User: The target is a bacterial Pleckstrin homology domain-containing protein from Lactobacillales. The site spans several strands and their neighbouring loops.

Target: MENKVEIQDGQLIVVPQGVTKLAAVKDEIIVPLDHVVGASIDTGILNDRKGLKMPGTAMPGYWAGSFHKDSEITFFNVKQSSTPIVIQLKDDKYSRLVLGTENPRNLVELINNAI

Starting minibinder: DPEEISEEELEIYLEDLRDSVRLVYRYAKEEGKKKAKFFFELNGSRVEVEVDVNDYKDMLNYVLRRFLEFVRRVQAAQ

Here is the predicted structure of the unmutated complex.
Amino acid sequence: MENKVEIQDGQLIVVPQGVTKLAAVKDEIIVPLDHVVGASIDTGILNDRKGLKMPGTAMPGYWAGSFHKDSEITFFNVKQSSTPIVIQLKDDKYSRLVLGTENPRNLVELINNAI
Amino acid sequence: DPEEISEEELEIYLEDLRDSVRLVYRYAKEEGKKKAKFFFELNGSRVEVEVDVNDYKDMLNYVLRRFLEFVRRVQAAQ
């Protein structure tokens, strides 16, 4: 899966997964839980490109990076084949995170119960 | 709604694009993909850029150069 998501010590920790390591690059996202508004599954979000401003990126079947729209930034790291979870944020660089994860329904419940 | 991009905005976009290239490179290597695509959109203009996934620095430099060329073209069309 594209991301490992954990809740530890009042923080939501998002760690992109992959076997290829780029030396000296830290790419995890750490967000205080009191910045998290909620989590949900949104299977339609990967089909709606209107209004998203680049320089985010998409390969066929994969969405990765920061997408800018209306002064908001959405972080994507999700395959088209994955069930995307959306984590809504406040008071953060990102307004939301769109992620592919293991056990997305259980993770959504875990996040919502922790906030 | 100015069409001009400030130097500060451009630096933010470049930093975001660096992050995106890192994620895409890792994904492409893990999946055995030889090529990757990047989409740039600014002020209603859009371009697709295809790049070889060989060396990380080569990929990064190519994508950044293509983005700067895109920004320059969009600004020149004003």
């Amino acid at each position: 899966m594209e991301n490992k998501v954990e809740i530890q010590d009042g923080q939501l920790i998002v760690v992109p997964q992959g076997v290829t390591k780029l030396a000296a690059v830290k790419d995890e996202i750490i967000v205080p839980l009191d910045h998290v508004v909620g989590a949900s599954i949104d299977t339609g979000i990967l089909n709606d490109r209107k209004g998203l401003k680049m320089p985010g990126t998409a390969m066929p079947g994969y969405w990765a990076g920061s997408f800018h729209k209306d002064s908001e930034i959405t972080f994507f790291n999700v395959k088209q084949s994955s069930t995307p979870i959306v984590i809504q944020l406040k008071d953060d660089k990102y307004s939301r995170l769109v992620l592919g994860t293991e056990n997305p329904r259980n993770l959504v419940e875990l996040i919502n119960n922790a906030i | 709604d100015p069409e001009e991009i400030s130097e500060e905005e451009l630096e933010i976009y470049l930093e975001d694009l660096r992050d995106s290239v890192r994620l895409v490179y890792r994904y492409a290597k893990e999946e055995g993909k030889k090529k990757a695509k990047f989409f740039f959109e600014l002020n209603g203009s859009r371009v697709e850029v295809e790049v070889d996934v060989n060396d990380y620095k080569d990929m990064l430099n190519y994508v950044l150069r293509r983005f700067l060329e895109f920004v320059r073209r969009v600004q020149a069309a004003q």

How do they meet?

Advisor: All structures and binding effects here are computed, not measured. The binder's first helix lies across the site, with Leu23 against target Pro16, Ala64 and Phe75, and Asp16 forming a salt bridge to target Lys93. Its first strand runs beside the target loop around Met54 to Pro60.

User: Is the I12E mutant better, worse or the same for binding?

Advisor: Predicted to be better, so it becomes the incumbent, the design that receives the next mutation. In the first helix, Ile12 grazes target His68, whereas glutamate grazes target Ile73 and Lys93. Charge attraction may help, as may a new backbone hydrogen bond between binder Lys37 and target Ala58.

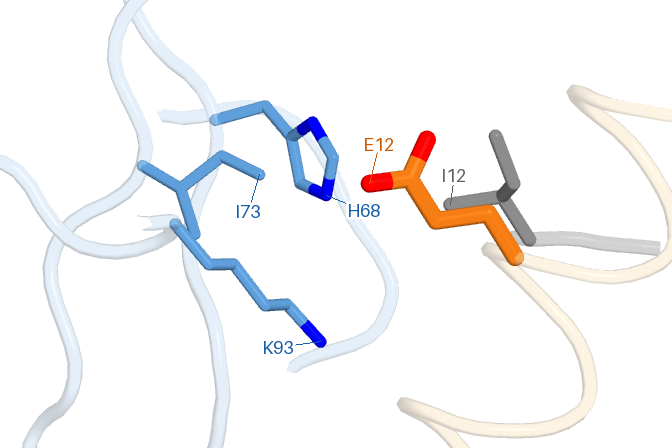
I12E beside target His68, Ile73 and Lys93, with the old side chain gray, the new one orange and target residues blue. Dashes in these pictures mark polar contacts in a single prediction; the description keeps to bonds found in a majority of the models.

User: True or false: Y27R strengthens binding.

Advisor: False; predicted binding weakens. The helix's Tyr27 rests against target Met59, Tyr62 and Lys79. Arginine reaches target Glu2 but leaves Met59 and brings a positive charge near Lys79, which probably repels it.

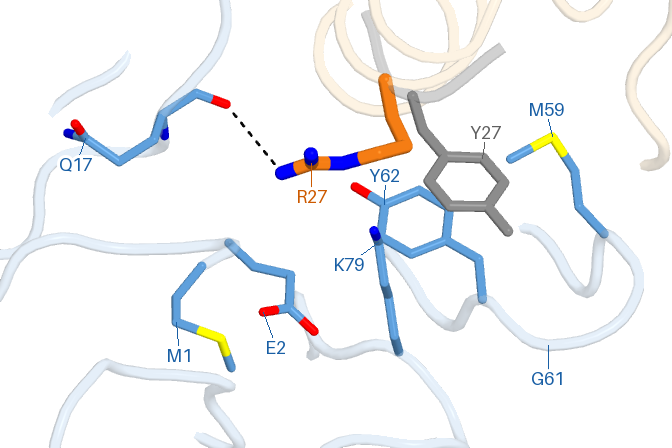
Y27R with target Glu2, Met59, Tyr62 and Lys79.

User: Does F39R make the binder less sticky?

Advisor: Yes, less sticky in the model. On the strand, Phe39 contacts target Lys53, Gly56, Thr57 and Phe67. Arginine only brushes Gly56, and the backbone bonds to target Gly56 and Ala58 disappear. Aromatic packing seems to hold the strand in place.

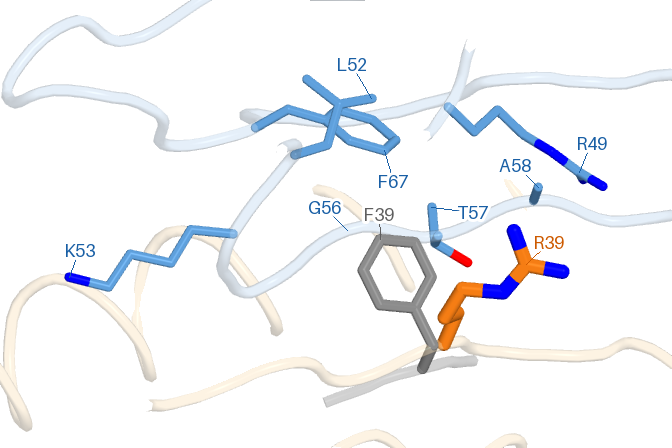
F39R with target Lys53, Gly56, Thr57 and Phe67.

User: How does R22G compare with the incumbent?

Advisor: About the same in predicted binding, so Arg22 stays. This helix residue leans on target Leu22, which glycine hardly reaches. That contact appears to contribute little in this design.

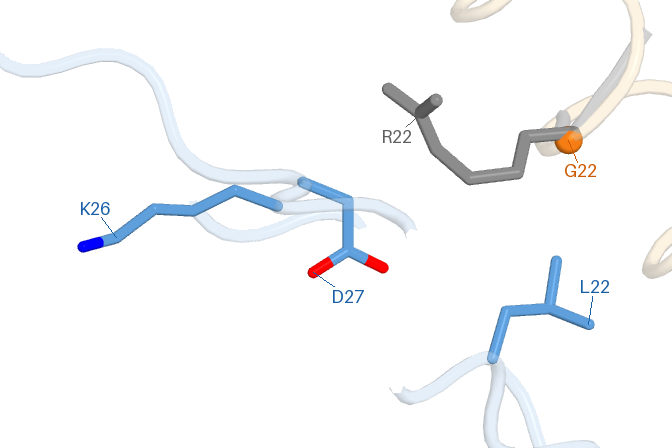
R22G near target Leu22, Lys26 and Asp27.

User: True or false: E30D improves binding.

Advisor: True, predicted binding improves, and the mutation is kept. Glu30 on the helix simply rests on target Val19. The shorter aspartate retains that contact and hydrogen-bonds to the backbone of target Val19 and Thr20, and to the Thr20 side chain. Its carboxylate apparently sits at a better distance from this loop.

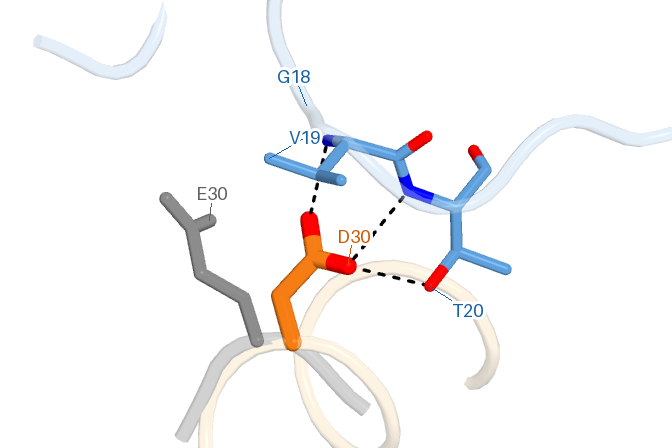
E30D beside target Gly18, Val19 and Thr20.

User: With D19F, does the binder lose stickiness?

Advisor: No, it is predicted to become stickier, making this the new incumbent. Asp19 on the helix has no lasting target contact, while phenylalanine settles against target Pro16, Asp27, Ile29 and Phe75. Covering this largely hydrophobic patch probably outweighs the lost salt bridge between binder Arg26 and target Asp27.

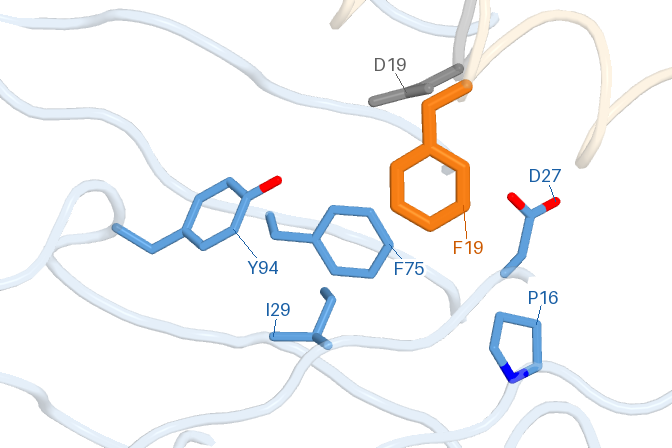
D19F with target Pro16, Asp27, Ile29 and Phe75.

User: Is Y27F better, worse or the same?

Advisor: Much the same by prediction, so Tyr27 remains. Without its hydroxyl, the ring still meets target Tyr62 and Lys79, though not Met59. Binder Glu31 loses its salt bridge to Lys79, while binder Ser20 gains contact with target Thr57. The ring seems to matter more than the hydroxyl.

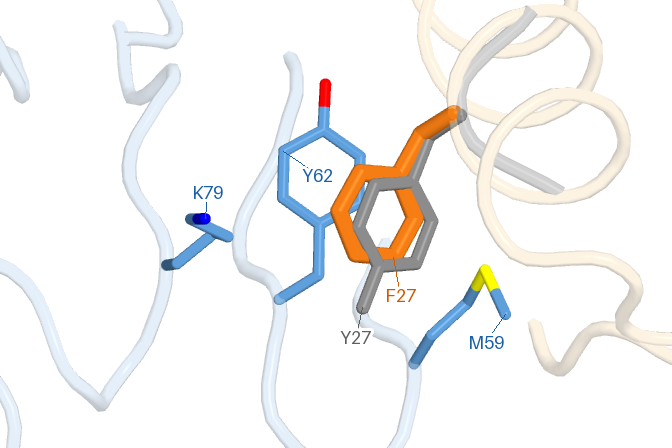
Y27F with target Met59, Tyr62 and Lys79.

User: True or false: R22K tightens binding.

Advisor: False; computed binding gets weaker. Arg22 now touches target Leu22 and Val25 and forms a salt bridge with target Asp27. Lysine preserves these and adds a hydrogen bond to the target's Lys26 backbone. However, binder Phe19, Tyr25 and Arg26 lose packing against target Asp27, Thr20 and Leu22, respectively, which may explain the decline.

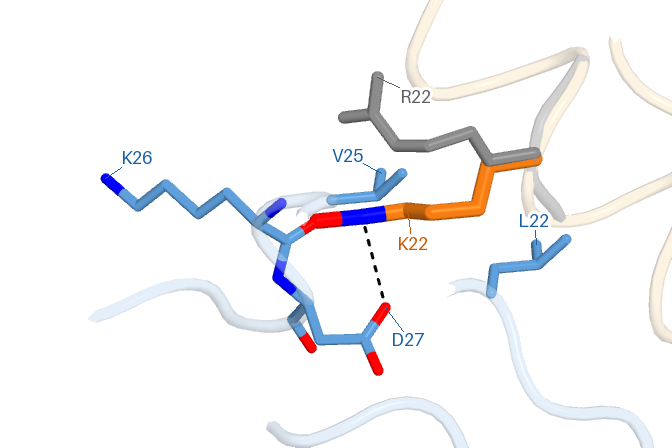
R22K with target Leu22, Val25, Lys26 and Asp27.

User: Is the K37Y mutant less sticky?

Advisor: Yes, it is predicted to be far less sticky. The strand's Lys37 lies against target Ala58 and shares a backbone hydrogen bond with it. Tyrosine yields no reliable bound arrangement, so its contacts are unknown.

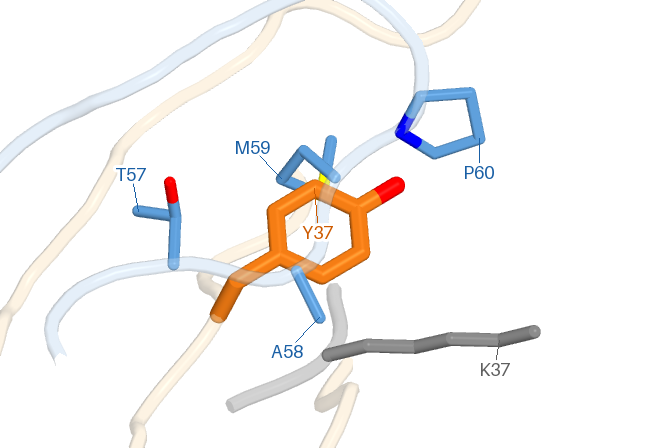
K37Y laid onto the incumbent's pose, near target Thr57, Ala58, Met59 and Pro60.

User: And K37V: better, worse or the same?

Advisor: Far worse in the prediction. Valine generally suits strands and could offer the same backbone bond to target Ala58, yet this mutant cannot be placed with confidence either. The contacts do not explain the preference for lysine, which stays.

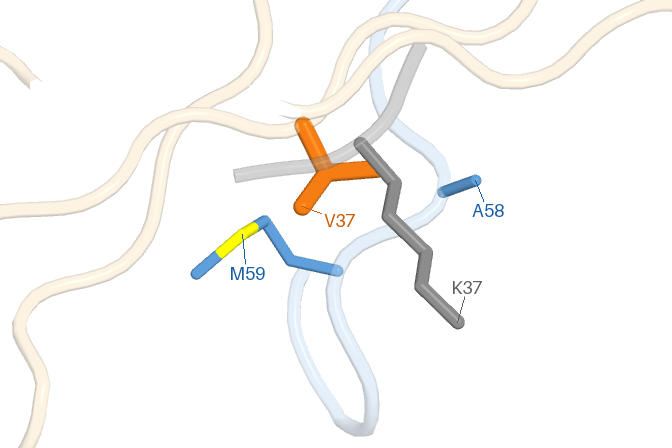
K37V laid onto the incumbent's pose, near target Ala58 and Met59.

User: True or false: F38S strengthens binding.

Advisor: False; modelled binding weakens. Phe38 on the strand only skims target Gly56, Thr57 and Ala58. Serine hydrogen-bonds to Thr57, and binder Ser20 gains hydrogen bonds too, but binder Tyr25, Glu31 and Ala36 lose interactions with target Thr20, Lys79 and Met59, respectively. The ring may support the binder's own fold.

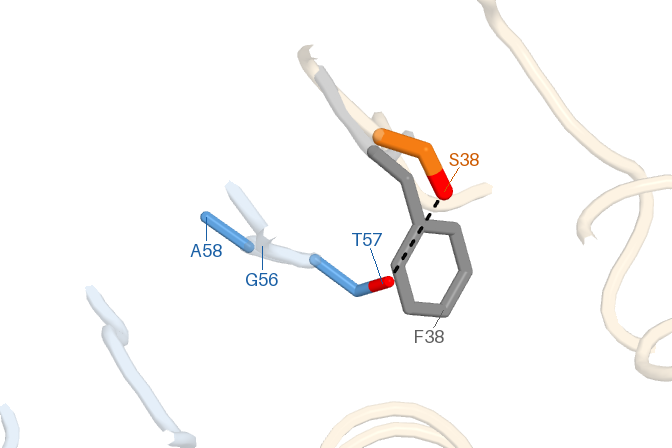
F38S beside target Gly56, Thr57 and Ala58.

User: Does E41K reduce stickiness?

Advisor: No, it is expected to be about equally sticky, and Glu41 stays. Lysine gives up glutamate's packing against target Lys53 but retains the strand's backbone bond to target Met54, which plausibly matters more than charge.

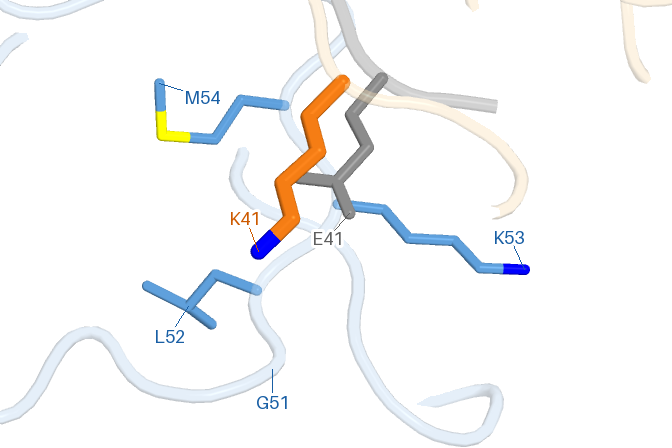
E41K with target Lys53 and Met54.

User: Does F39W bind better than the incumbent, worse or the same?

Advisor: About the same as computed, so it is not adopted. Phe39 now contacts target Thr57, Ala58 and Phe67. Tryptophan keeps Phe67 and shifts toward target Gly56, forming a backbone bond there. Set beside the arginine mutant, this suggests a preference for aromatic rings.

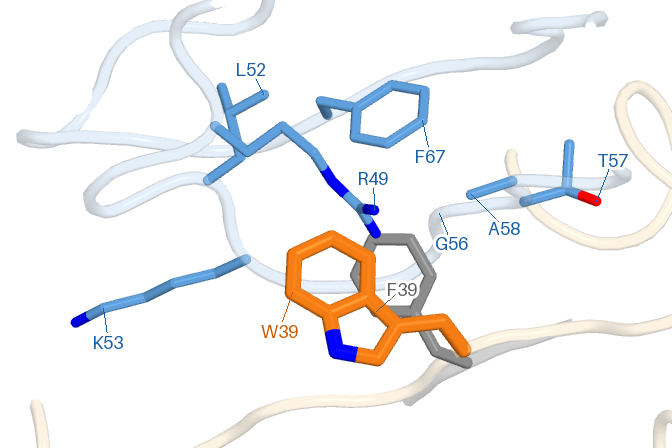
F39W with target Gly56, Thr57, Ala58 and Phe67.

User: True or false: S20H improves binding.

Advisor: False; predicted binding is much weaker. Ser20 on the helix lightly touches target Pro55, Gly56, Ala64, Gly65 and Ser66. Histidine presses against target Thr57 and Gly65, and is probably too bulky where the chains approach so closely.

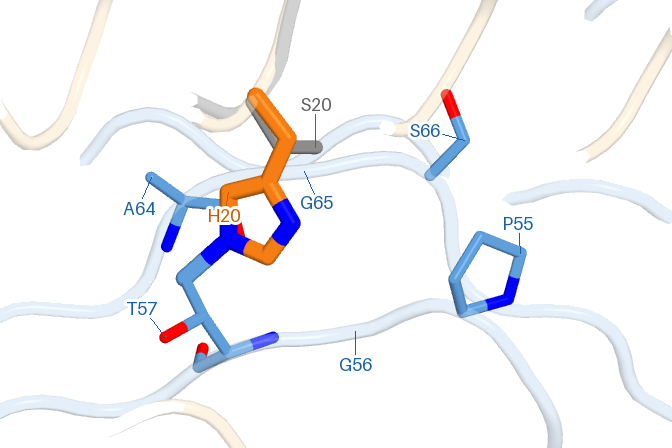
S20H with target Pro55, Thr57, Ala64 and Gly65.

User: With R26P, is the binder less sticky?

Advisor: Yes, far less, according to the prediction. Arg26 hydrogen-bonds to the target's Thr20 backbone and lies against target Thr20 and Leu22. With proline, no dependable complex emerges. Proline lacks the backbone hydrogen a helix needs, so it likely distorts the main binding helix.

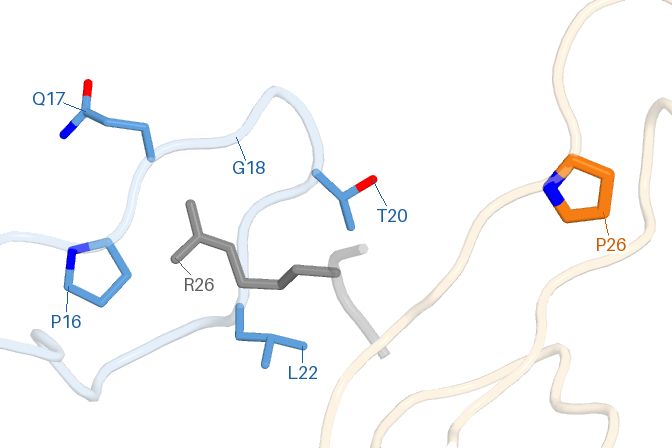
R26P laid onto the incumbent's pose, near target Gly18, Thr20 and Leu22.

User: Is F19E better, worse or the same?

Advisor: Predicted to be worse. Glutamate keeps target Phe75 but loses the ring's contacts with target Pro16, Asp27 and Ile29. It hydrogen-bonds to target Ser66 and Tyr94, and binder Arg26 regains its salt bridge, but these polar gains apparently cannot replace hydrophobic packing.

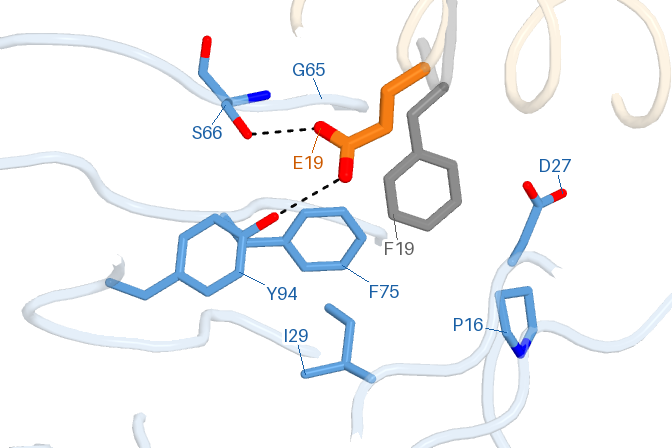
F19E with target Pro16, Ile29, Ser66, Phe75 and Tyr94.

User: True or false: F40W strengthens binding.

Advisor: False; predicted binding is essentially unchanged, so Phe40 stays. This strand residue has no persistent target contact. The larger tryptophan reaches target Pro55, seemingly to little benefit.

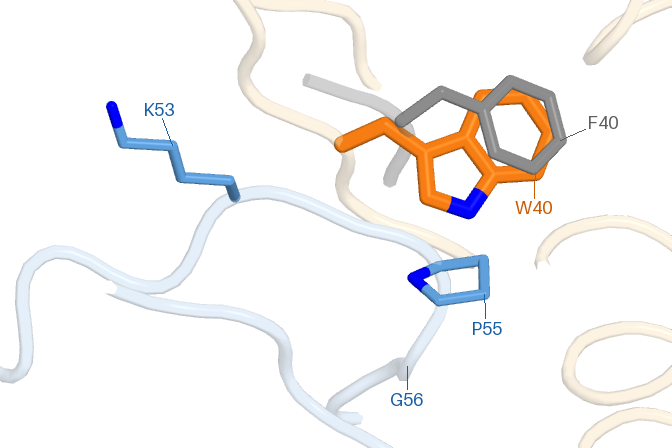
F40W near target Lys53, Pro55 and Gly56.

User: Does S20T make the binder less sticky?

Advisor: No, about equally sticky in the model, and Ser20 is retained. Threonine trades serine's glancing contacts for firmer contact with target Gly65. There appears to be room for an extra methyl group, though not for histidine's ring.

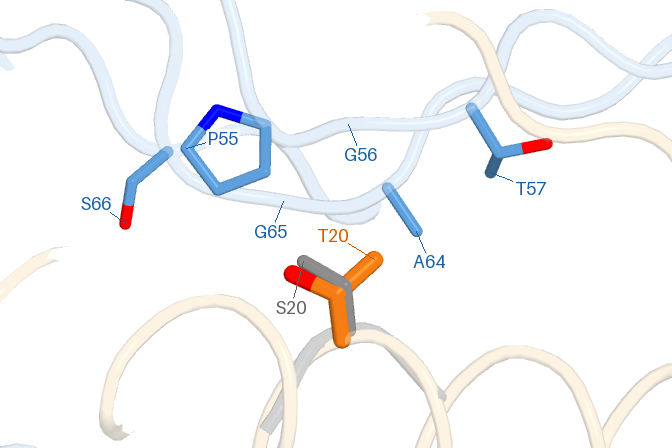
S20T with target Pro55, Ala64, Gly65 and Ser66.

User: Which design is best overall?

Advisor: The one carrying I12E, E30D and D19F: DPEEISEEELEEYLEDLRFSVRLVYRYAKDEGKKKAKFFFELNGSRVEVEVDVNDYKDMLNYVLRRFLEFVRRVQAAQ

It is predicted to bind far better than the starting design, with a confidently modelled interface.

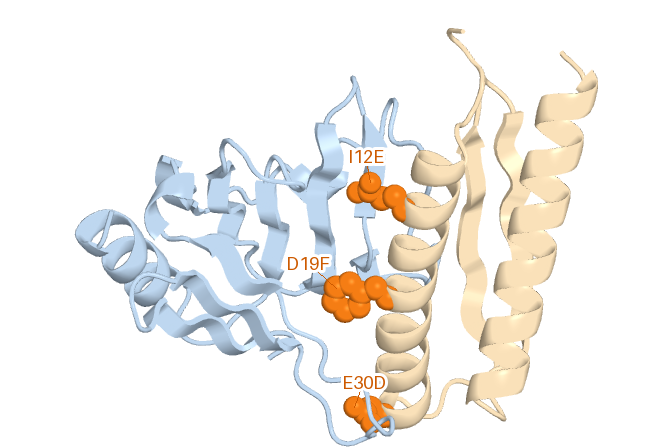
The final complex, with the target pale blue, the binder pale orange, and the I12E, E30D and D19F side chains as orange spheres.

User: What does this target want from a binder?

Advisor: The predictions favor a helix that combines hydrophobic packing with well-placed polar groups. Binder Phe19 and Leu23 cover the patch around target Pro16 and Phe75, and an aromatic ring at binder position 27 meets target Tyr62 and Lys79. Around them, binder Asp30 hydrogen-bonds to the target's Val19–Thr20 loop, Arg22 pairs with target Asp27, and the acidic Glu12 and Asp16 sit near target Lys93.

On the binder's strand, they favor backbone pairing with target Met54 and Ala58, lysine at 37, phenylalanine at 38 and an aromatic ring at 39, while 40 and 41 look more tolerant. They argue against glutamate at binder position 19, bulk at 20, lysine at 22, proline at 26, arginine at 27 or 39, tyrosine or valine at 37, and serine at 38.